Primosomal replication protein N, from Pseudomonadota, is a bacterial protein that helps restart stalled DNA replication. The site considered here is a surface of strands and an adjoining loop, where a hydrophobic patch lies between a group of glutamates and a stretch of accessible backbone.

The target has this sequence: MNQEEAAENPNKFGEAGKAGENQFNLTAILVAKSILRYTPAGLPICEFELEHESEQLEASKPRMVKCTVSAVALGVAANQVNGLEVGSLKNWSGFIALRSHKSKSLRFHVCAVREC

The starting design is a helical minibinder of 63 residues: SPADRHAEIIGRILKRVIRRFKKQYRGDPKAFRKAVKRLYKQYRKDPKLFRAMLKALREVEAE

Helix 1 of the binder lays Ile10, Ile13, Leu14 and Val17 across the patch formed by target Ile29, Val31 and Leu89. Its Arg12, Arg16 and Arg20 form salt bridges with the target's acidic group of Glu49, Glu51 and Glu53. From helix 2, binder Gln42 and Tyr43 meet the target between Val86 and Ser88.

All structures and binding effects described here are computed, not measured. Each round makes one edit to the baseline, meaning the best design so far, and is judged against it.

The first round tests Ile13Arg. With this edit, the binder is predicted to bind the target far less strongly. Ile13 sits in the middle of the contact face of helix 1, against target Ile29, Glu51, His52 and Glu53, whereas the arginine variant has no reliable bound position. The glutamates might seem to invite a positive charge, but an acidic residue also offers carbon atoms for packing. The likely problem is that arginine replaces a snug hydrophobic contact with a charge that is costly to bury. Ile13 stays.

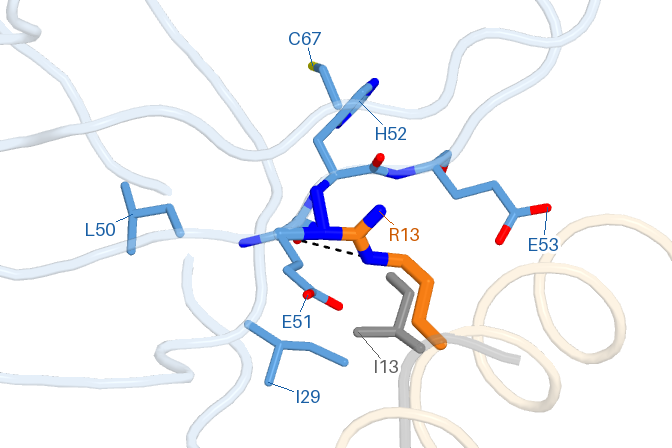
Ile13Arg is shown with target Ile29, Glu51, His52 and Glu53, with the old side chain in gray, the new one in orange and target residues in blue. Each close-up shows one of several predicted models, with close polar atoms joined by dashes; only those that persist from model to model count as bonds in the text.

In round two, Tyr43Trp is predicted to be unfavorable for binding. The tyrosine on helix 2 rests against target Gly87 and forms a hydrogen bond to its backbone. With tryptophan, the binder cannot be placed on the target with confidence. Glycine has no side chain, so a flat ring can approach it closely, but the larger indole probably cannot reproduce the fit and bonding geometry of tyrosine. The edit is dropped.

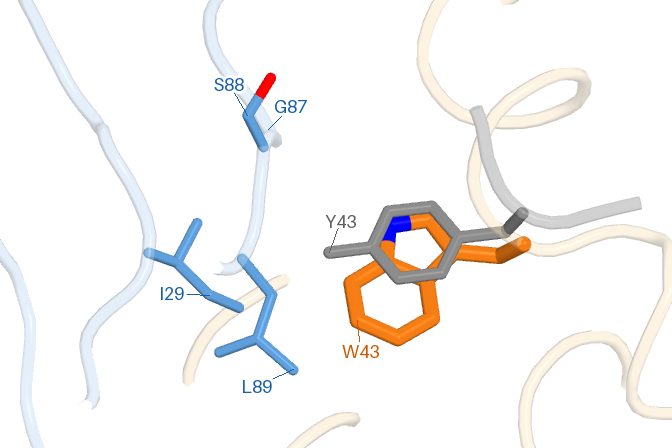
Tyr43Trp is shown beside target Ile29, Gly87, Ser88 and Leu89.

For the Val17Arg variant of round three, the computed strength of binding shrinks. Val17, one helical turn beyond binder Ile13, makes a hydrophobic contact with target Val31, and its replacement leaves the bound arrangement uncertain. A long, charged side chain appears poorly suited to this nonpolar spot, and the baseline keeps valine.

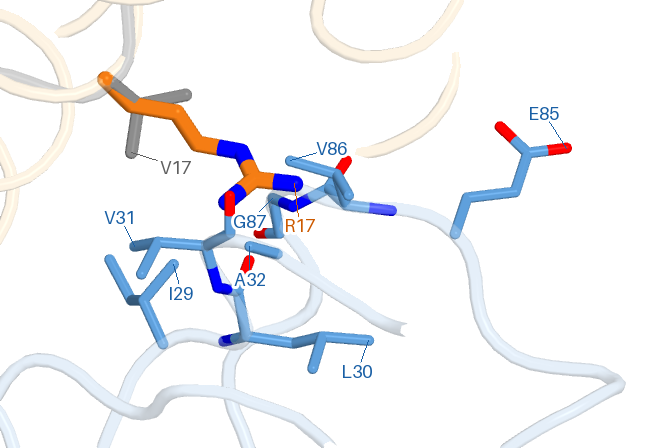
Val17Arg is overlaid on the earlier design's pose, near target Ile29, Val31, Glu85 and Val86.

Round four tries Tyr43Leu, which would seem to leave predicted affinity much lower. No dependable complex emerges to replace the one in which tyrosine meets target Gly87. Leucine is hydrophobic but has neither a flat ring nor a hydroxyl, which suggests that hydrophobicity alone is insufficient here. Tyr43 is retained.

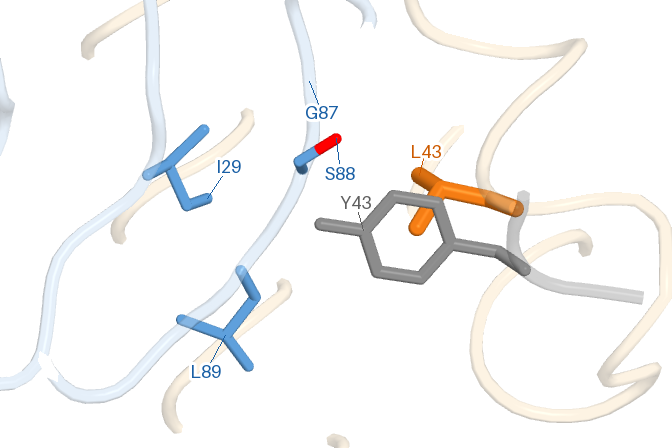
Tyr43Leu appears with target Ile29, Gly87, Ser88 and Leu89.

If Leu39Ile is introduced, as in round five, binding is expected to stay about the same. Either side chain at this helix 2 position only grazes target Val86 and Gly87. Moving the branch point of so peripheral a residue presumably changes little that the target encounters. The starting design remains the baseline.

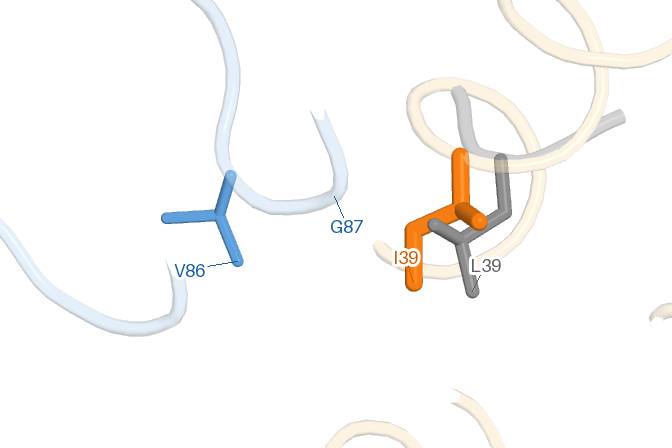
Leu39Ile is shown next to target Val86 and Gly87.

Edited by Ile9His in round six, the binder is predicted to bind far more strongly. Ile9, on helix 1, lies against target Glu53 alone. Histidine keeps that contact, adds a hydrogen bond to Glu53, and extends the packing to target Ser54 and Met64. Elsewhere, binder Tyr43 gains contact with target Leu89, while binder Arg20 loses its salt bridge to target Glu49.

A reasonable reading is that this partly polar end of the site suits a residue that can both pack and donate a hydrogen bond. The imidazole ring does both, whereas isoleucine can only pack. The His9 design becomes the baseline.

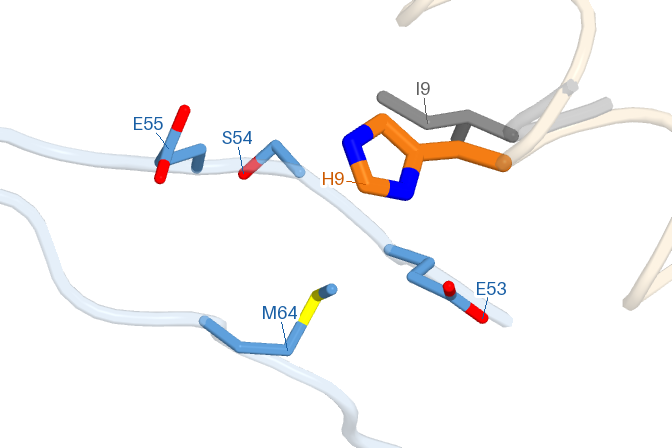
Ile9His is shown with target Glu53, Ser54, Glu55 and Met64.

In round seven, Gln42Leu is computed to be favorable for binding. In the current baseline, Gln42 on helix 2 forms a hydrogen bond to target Ser88. Leucine gives this up and settles against target Gly87, while binder Leu39 loses its contact with that glycine. An exposed hydrogen bond is often worth little because water competes for both partners, so covering the glycine with a nonpolar side chain may be the better trade. Leu42 joins His9 in the baseline.

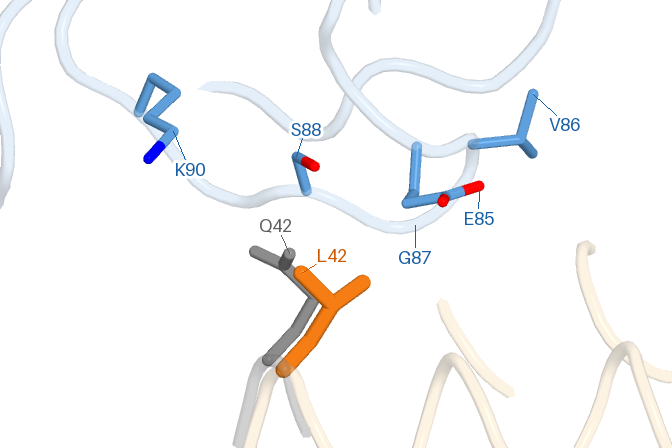
Gln42Leu appears beside target Glu85, Val86, Gly87 and Ser88.

For Arg16His, in round eight, the modelled strength of binding persists. Arg16 on helix 1 forms salt bridges with target Glu51 and Glu53, but it also lies near the positive charge of target Lys66. Histidine instead touches Glu51 and forms a hydrogen bond to it. The new contact and the relief of repulsion may together offset the lost salt bridges. With no clear gain, the baseline keeps Arg16.

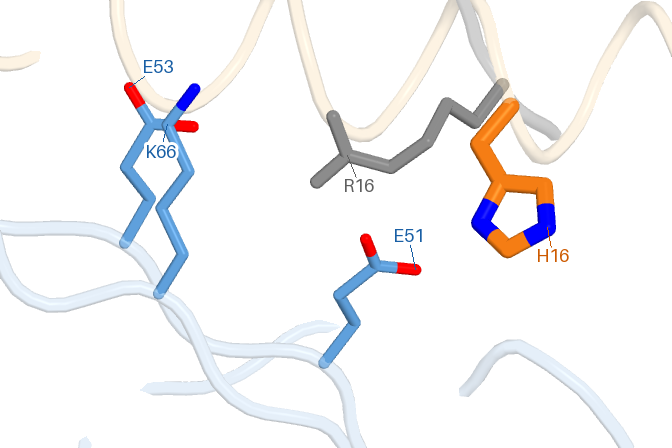
Arg16His is shown among target Glu51, Glu53 and Lys66.

It would seem that Phe21Gln, in round nine, leaves predicted affinity where it was. The phenylalanine on helix 1 leans on target Val86, which glutamine scarcely reaches. The ring's contact therefore appears to contribute little, a reminder that a residue can touch the target without being essential. The edit is not carried forward.

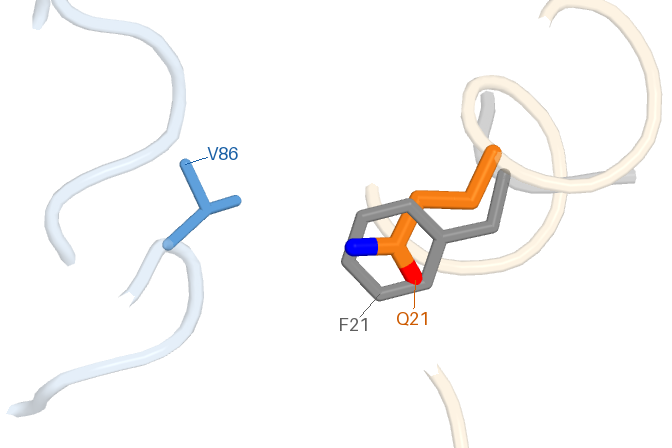
Phe21Gln is shown with target Val86.

If Leu42Val is introduced in round ten, binding is expected to weaken greatly. Valine still meets target Gly87 and also touches target Glu85, but contacts change along helix 1 as well. Binder Arg16 gains contact with target Lys66, binder Val17 reaches target Glu51, and binder Arg20 recovers its salt bridge to target Glu49. Meanwhile, binder His9 loses its hydrogen bond to target Glu53 and its packing against Ser54 and Met64.

The shorter valine, branched close to the backbone, may seat the whole binder differently, with new contacts that do not repay what His9 loses. An edit thus has to be read across the entire interface. Leu42 stays.

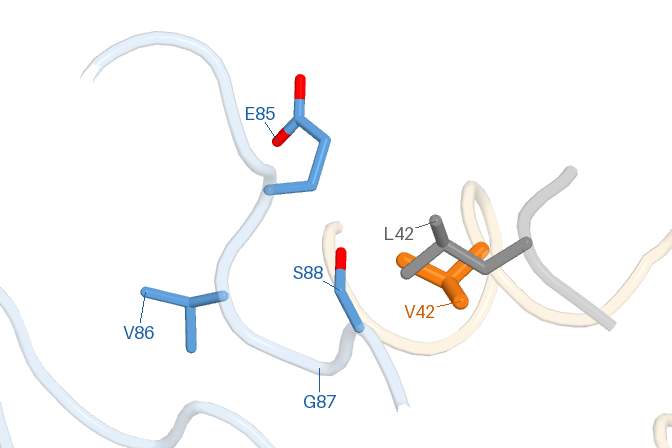
Leu42Val appears with target Glu85, Val86, Gly87 and Ser88.

With Tyr43Met, the edit of round eleven, the binder is predicted to hold the target far less strongly. The baseline tyrosine bonds to the backbone of target Gly87 and lies against target Leu89, while the methionine variant finds no well-defined placement. A flexible thioether chain probably cannot stand in for a rigid ring bearing a hydrogen bond donor. The baseline is unchanged.

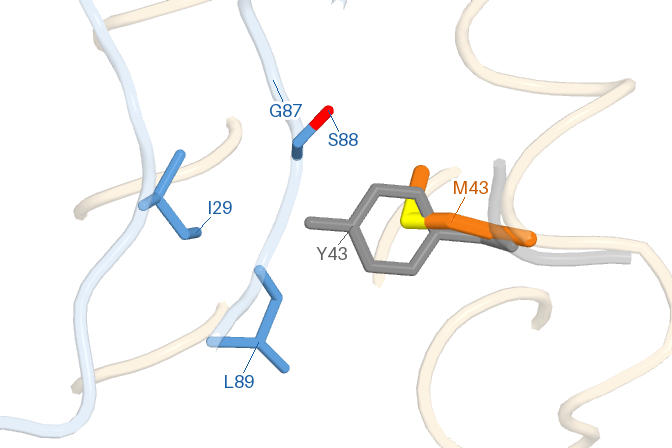
Tyr43Met is superimposed on the earlier design's pose, with target Ile29, Gly87, Ser88 and Leu89.

In round twelve, Tyr43Val is predicted to be highly unfavorable for binding. Here too the complex is too uncertain for new contacts to be assigned. The valine side chain cannot form the hydrogen bond to target Gly87 and is probably too short to reach target Leu89 as tyrosine does. The edit is set aside.

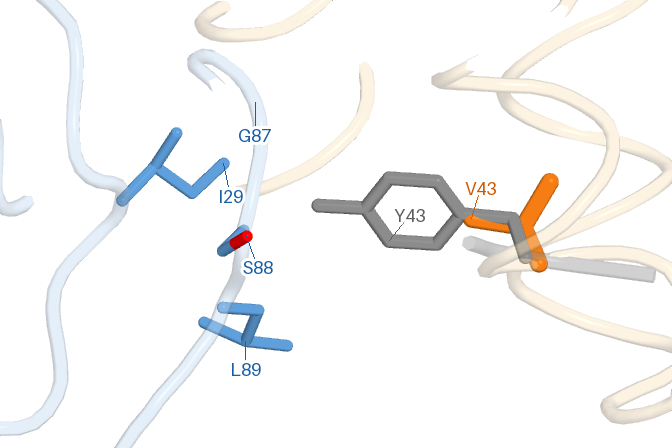
Tyr43Val is overlaid on the earlier design's pose, beside target Ile29, Gly87, Ser88 and Leu89.

For the His9Gln variant of round thirteen, the computed strength of binding falls. Glutamine preserves the packing against target Glu53 and Ser54, but lacks the hydrogen bond to Glu53 and the contact with target Met64. Although an amide can donate hydrogen bonds, the compact ring of histidine seems to position its donor better. His9 is kept.

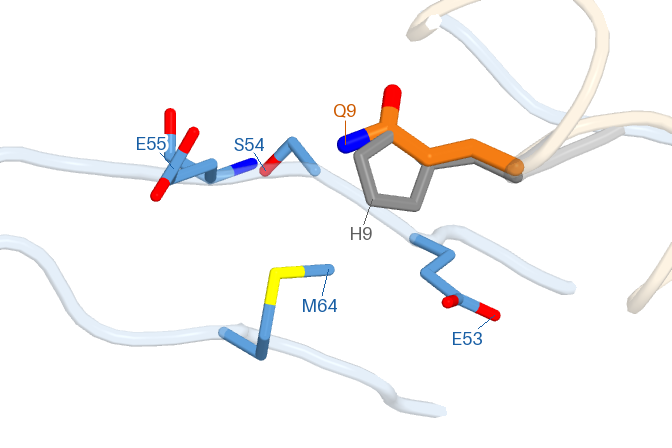
His9Gln is shown near target Glu53, Ser54, Glu55 and Met64.

Round fourteen tests Leu14Phe, which appears to leave modelled affinity much lower. Leu14 on helix 1 sits against target Ile29, and with phenylalanine the binder has no trustworthy bound orientation. Binder Ile10 and Ile13 gather around the same target residue, so there may be no room for a bulky, rigid ring, even a hydrophobic one. Leucine remains.

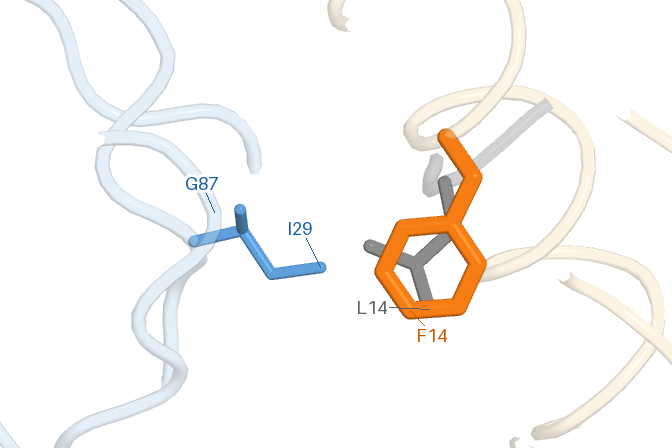
Leu14Phe is shown with target Ile29 and Gly87.

If Ile13Lys is introduced in round fifteen, binding is predicted to weaken sharply. Where isoleucine nestles between target Ile29 and the strand from Glu51 to Glu53, lysine yields no convincing complex. Its agreement with arginine strengthens the inference that this position needs nonpolar packing more than a charge complementary to the nearby glutamates. The baseline retains Ile13.

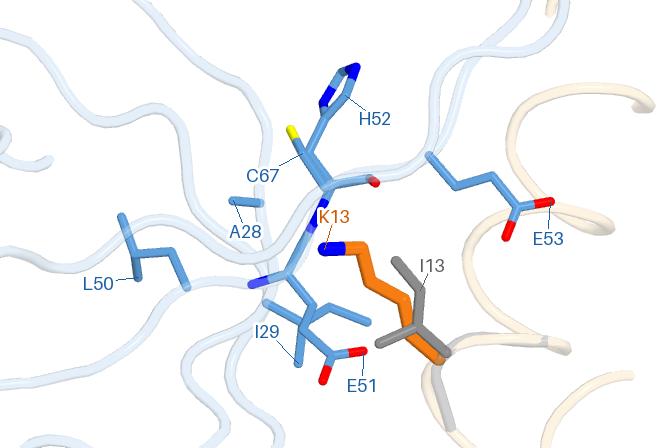
Ile13Lys is superimposed on the earlier design's pose, among target Ile29, Glu51, His52 and Glu53.

Edited by Tyr43Phe in round sixteen, the binder is expected to bind less strongly. Phenylalanine lies against target Gly87 and Leu89, but without the hydroxyl it makes no hydrogen bond to the Gly87 backbone. Because only that group is removed, the comparison points to a contribution from the bond itself. The ring seems to matter too, since phenylalanine and tryptophan cost less against their respective baselines than leucine, methionine or valine. Tyr43 stays.

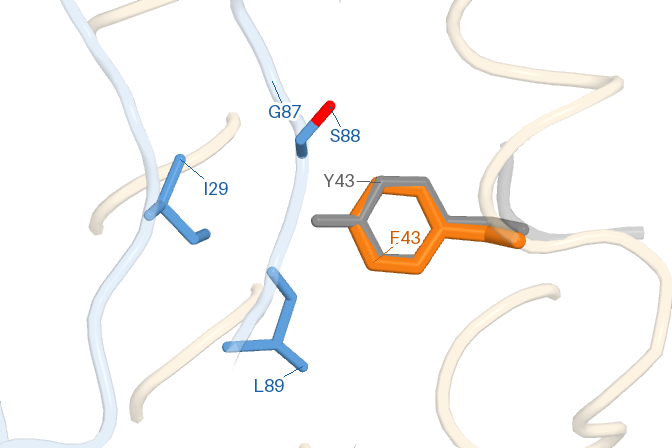
Tyr43Phe appears next to target Ile29, Gly87, Ser88 and Leu89.

In round seventeen, His9Tyr is computed to be unfavorable for binding. Tyrosine touches target Glu53, Ser54 and Met64, as histidine does, and reaches Glu55 besides, yet it forms no hydrogen bond to Glu53. Isoleucine, glutamine and tyrosine all lack this bond and all fare worse than histidine, suggesting that it matters more than broader contact. The edit is dropped.

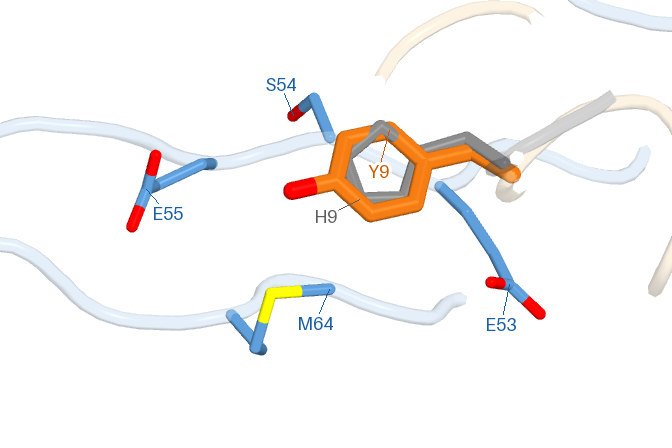
His9Tyr is shown beside target Glu53, Ser54, Glu55 and Met64.

For the Arg5Tyr variant of round eighteen, the predicted strength of binding shrinks greatly. Arg5, early in helix 1, only brushes target Glu55, and tyrosine makes no lasting contact with the target. These contacts do not explain so large a loss, although longer-range attraction between arginine and the acidic surface is one possibility. Arg5 is retained.

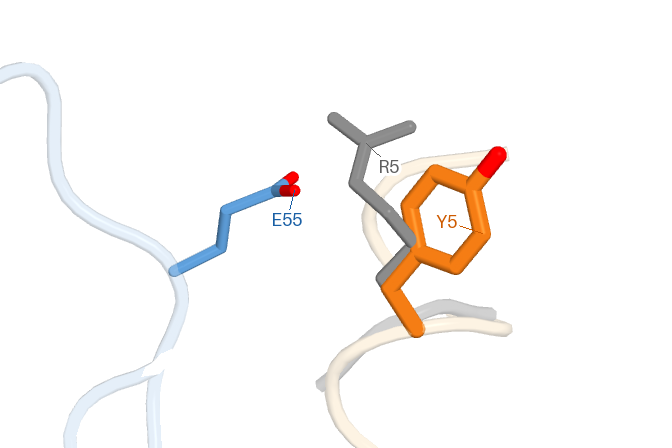
Arg5Tyr is shown with target Glu55.

The best design overall carries Ile9His and Gln42Leu. It is predicted to bind far more strongly than the starting design, and its interface is modelled with confidence. That interface also includes a salt bridge between binder Arg38 and target Glu85.

Its sequence is: SPADRHAEHIGRILKRVIRRFKKQYRGDPKAFRKAVKRLYKLYRKDPKLFRAMLKALREVEAE

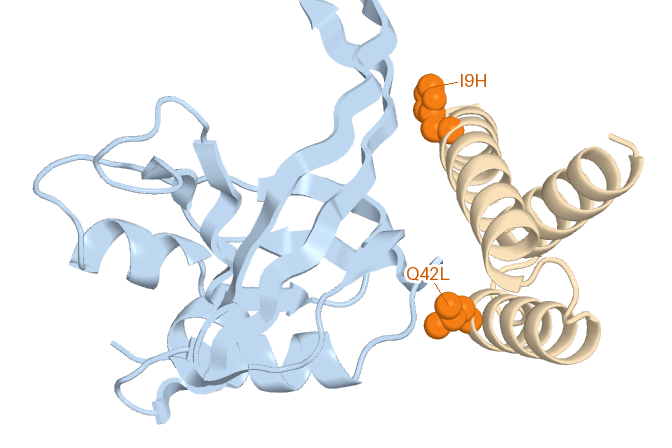
The final complex is shown with the target in pale blue, the binder in pale orange, and the side chains changed by Ile9His and Gln42Leu as orange spheres.

Against this target, the predictions favor a binder with an aliphatic center and well-placed hydrogen bonds on either side. On helix 1, Ile10, Ile13, Leu14 and Val17 cover the target's hydrophobic patch, although Ile10 is untested. Position 9 does best with histidine, which bonds to target Glu53 while packing against Ser54 and Met64. On helix 2, the favored residues are leucine at 42, to cover target Gly87, and tyrosine at 43, to bond to that glycine's backbone and rest against target Leu89. Arginines pair with the surrounding target glutamates, and binder Arg5 is worth keeping despite its slight contact.

The predictions tolerate histidine at binder position 16, glutamine at 21 and isoleucine at 39. They disfavor long, positively charged side chains at 13 or 17, a bulky ring at 14, valine at 42, tyrosine at 5, and replacements at 9 that give up the hydrogen bond. At 43 they disfavor every substitute tried for tyrosine, especially those without an aromatic ring.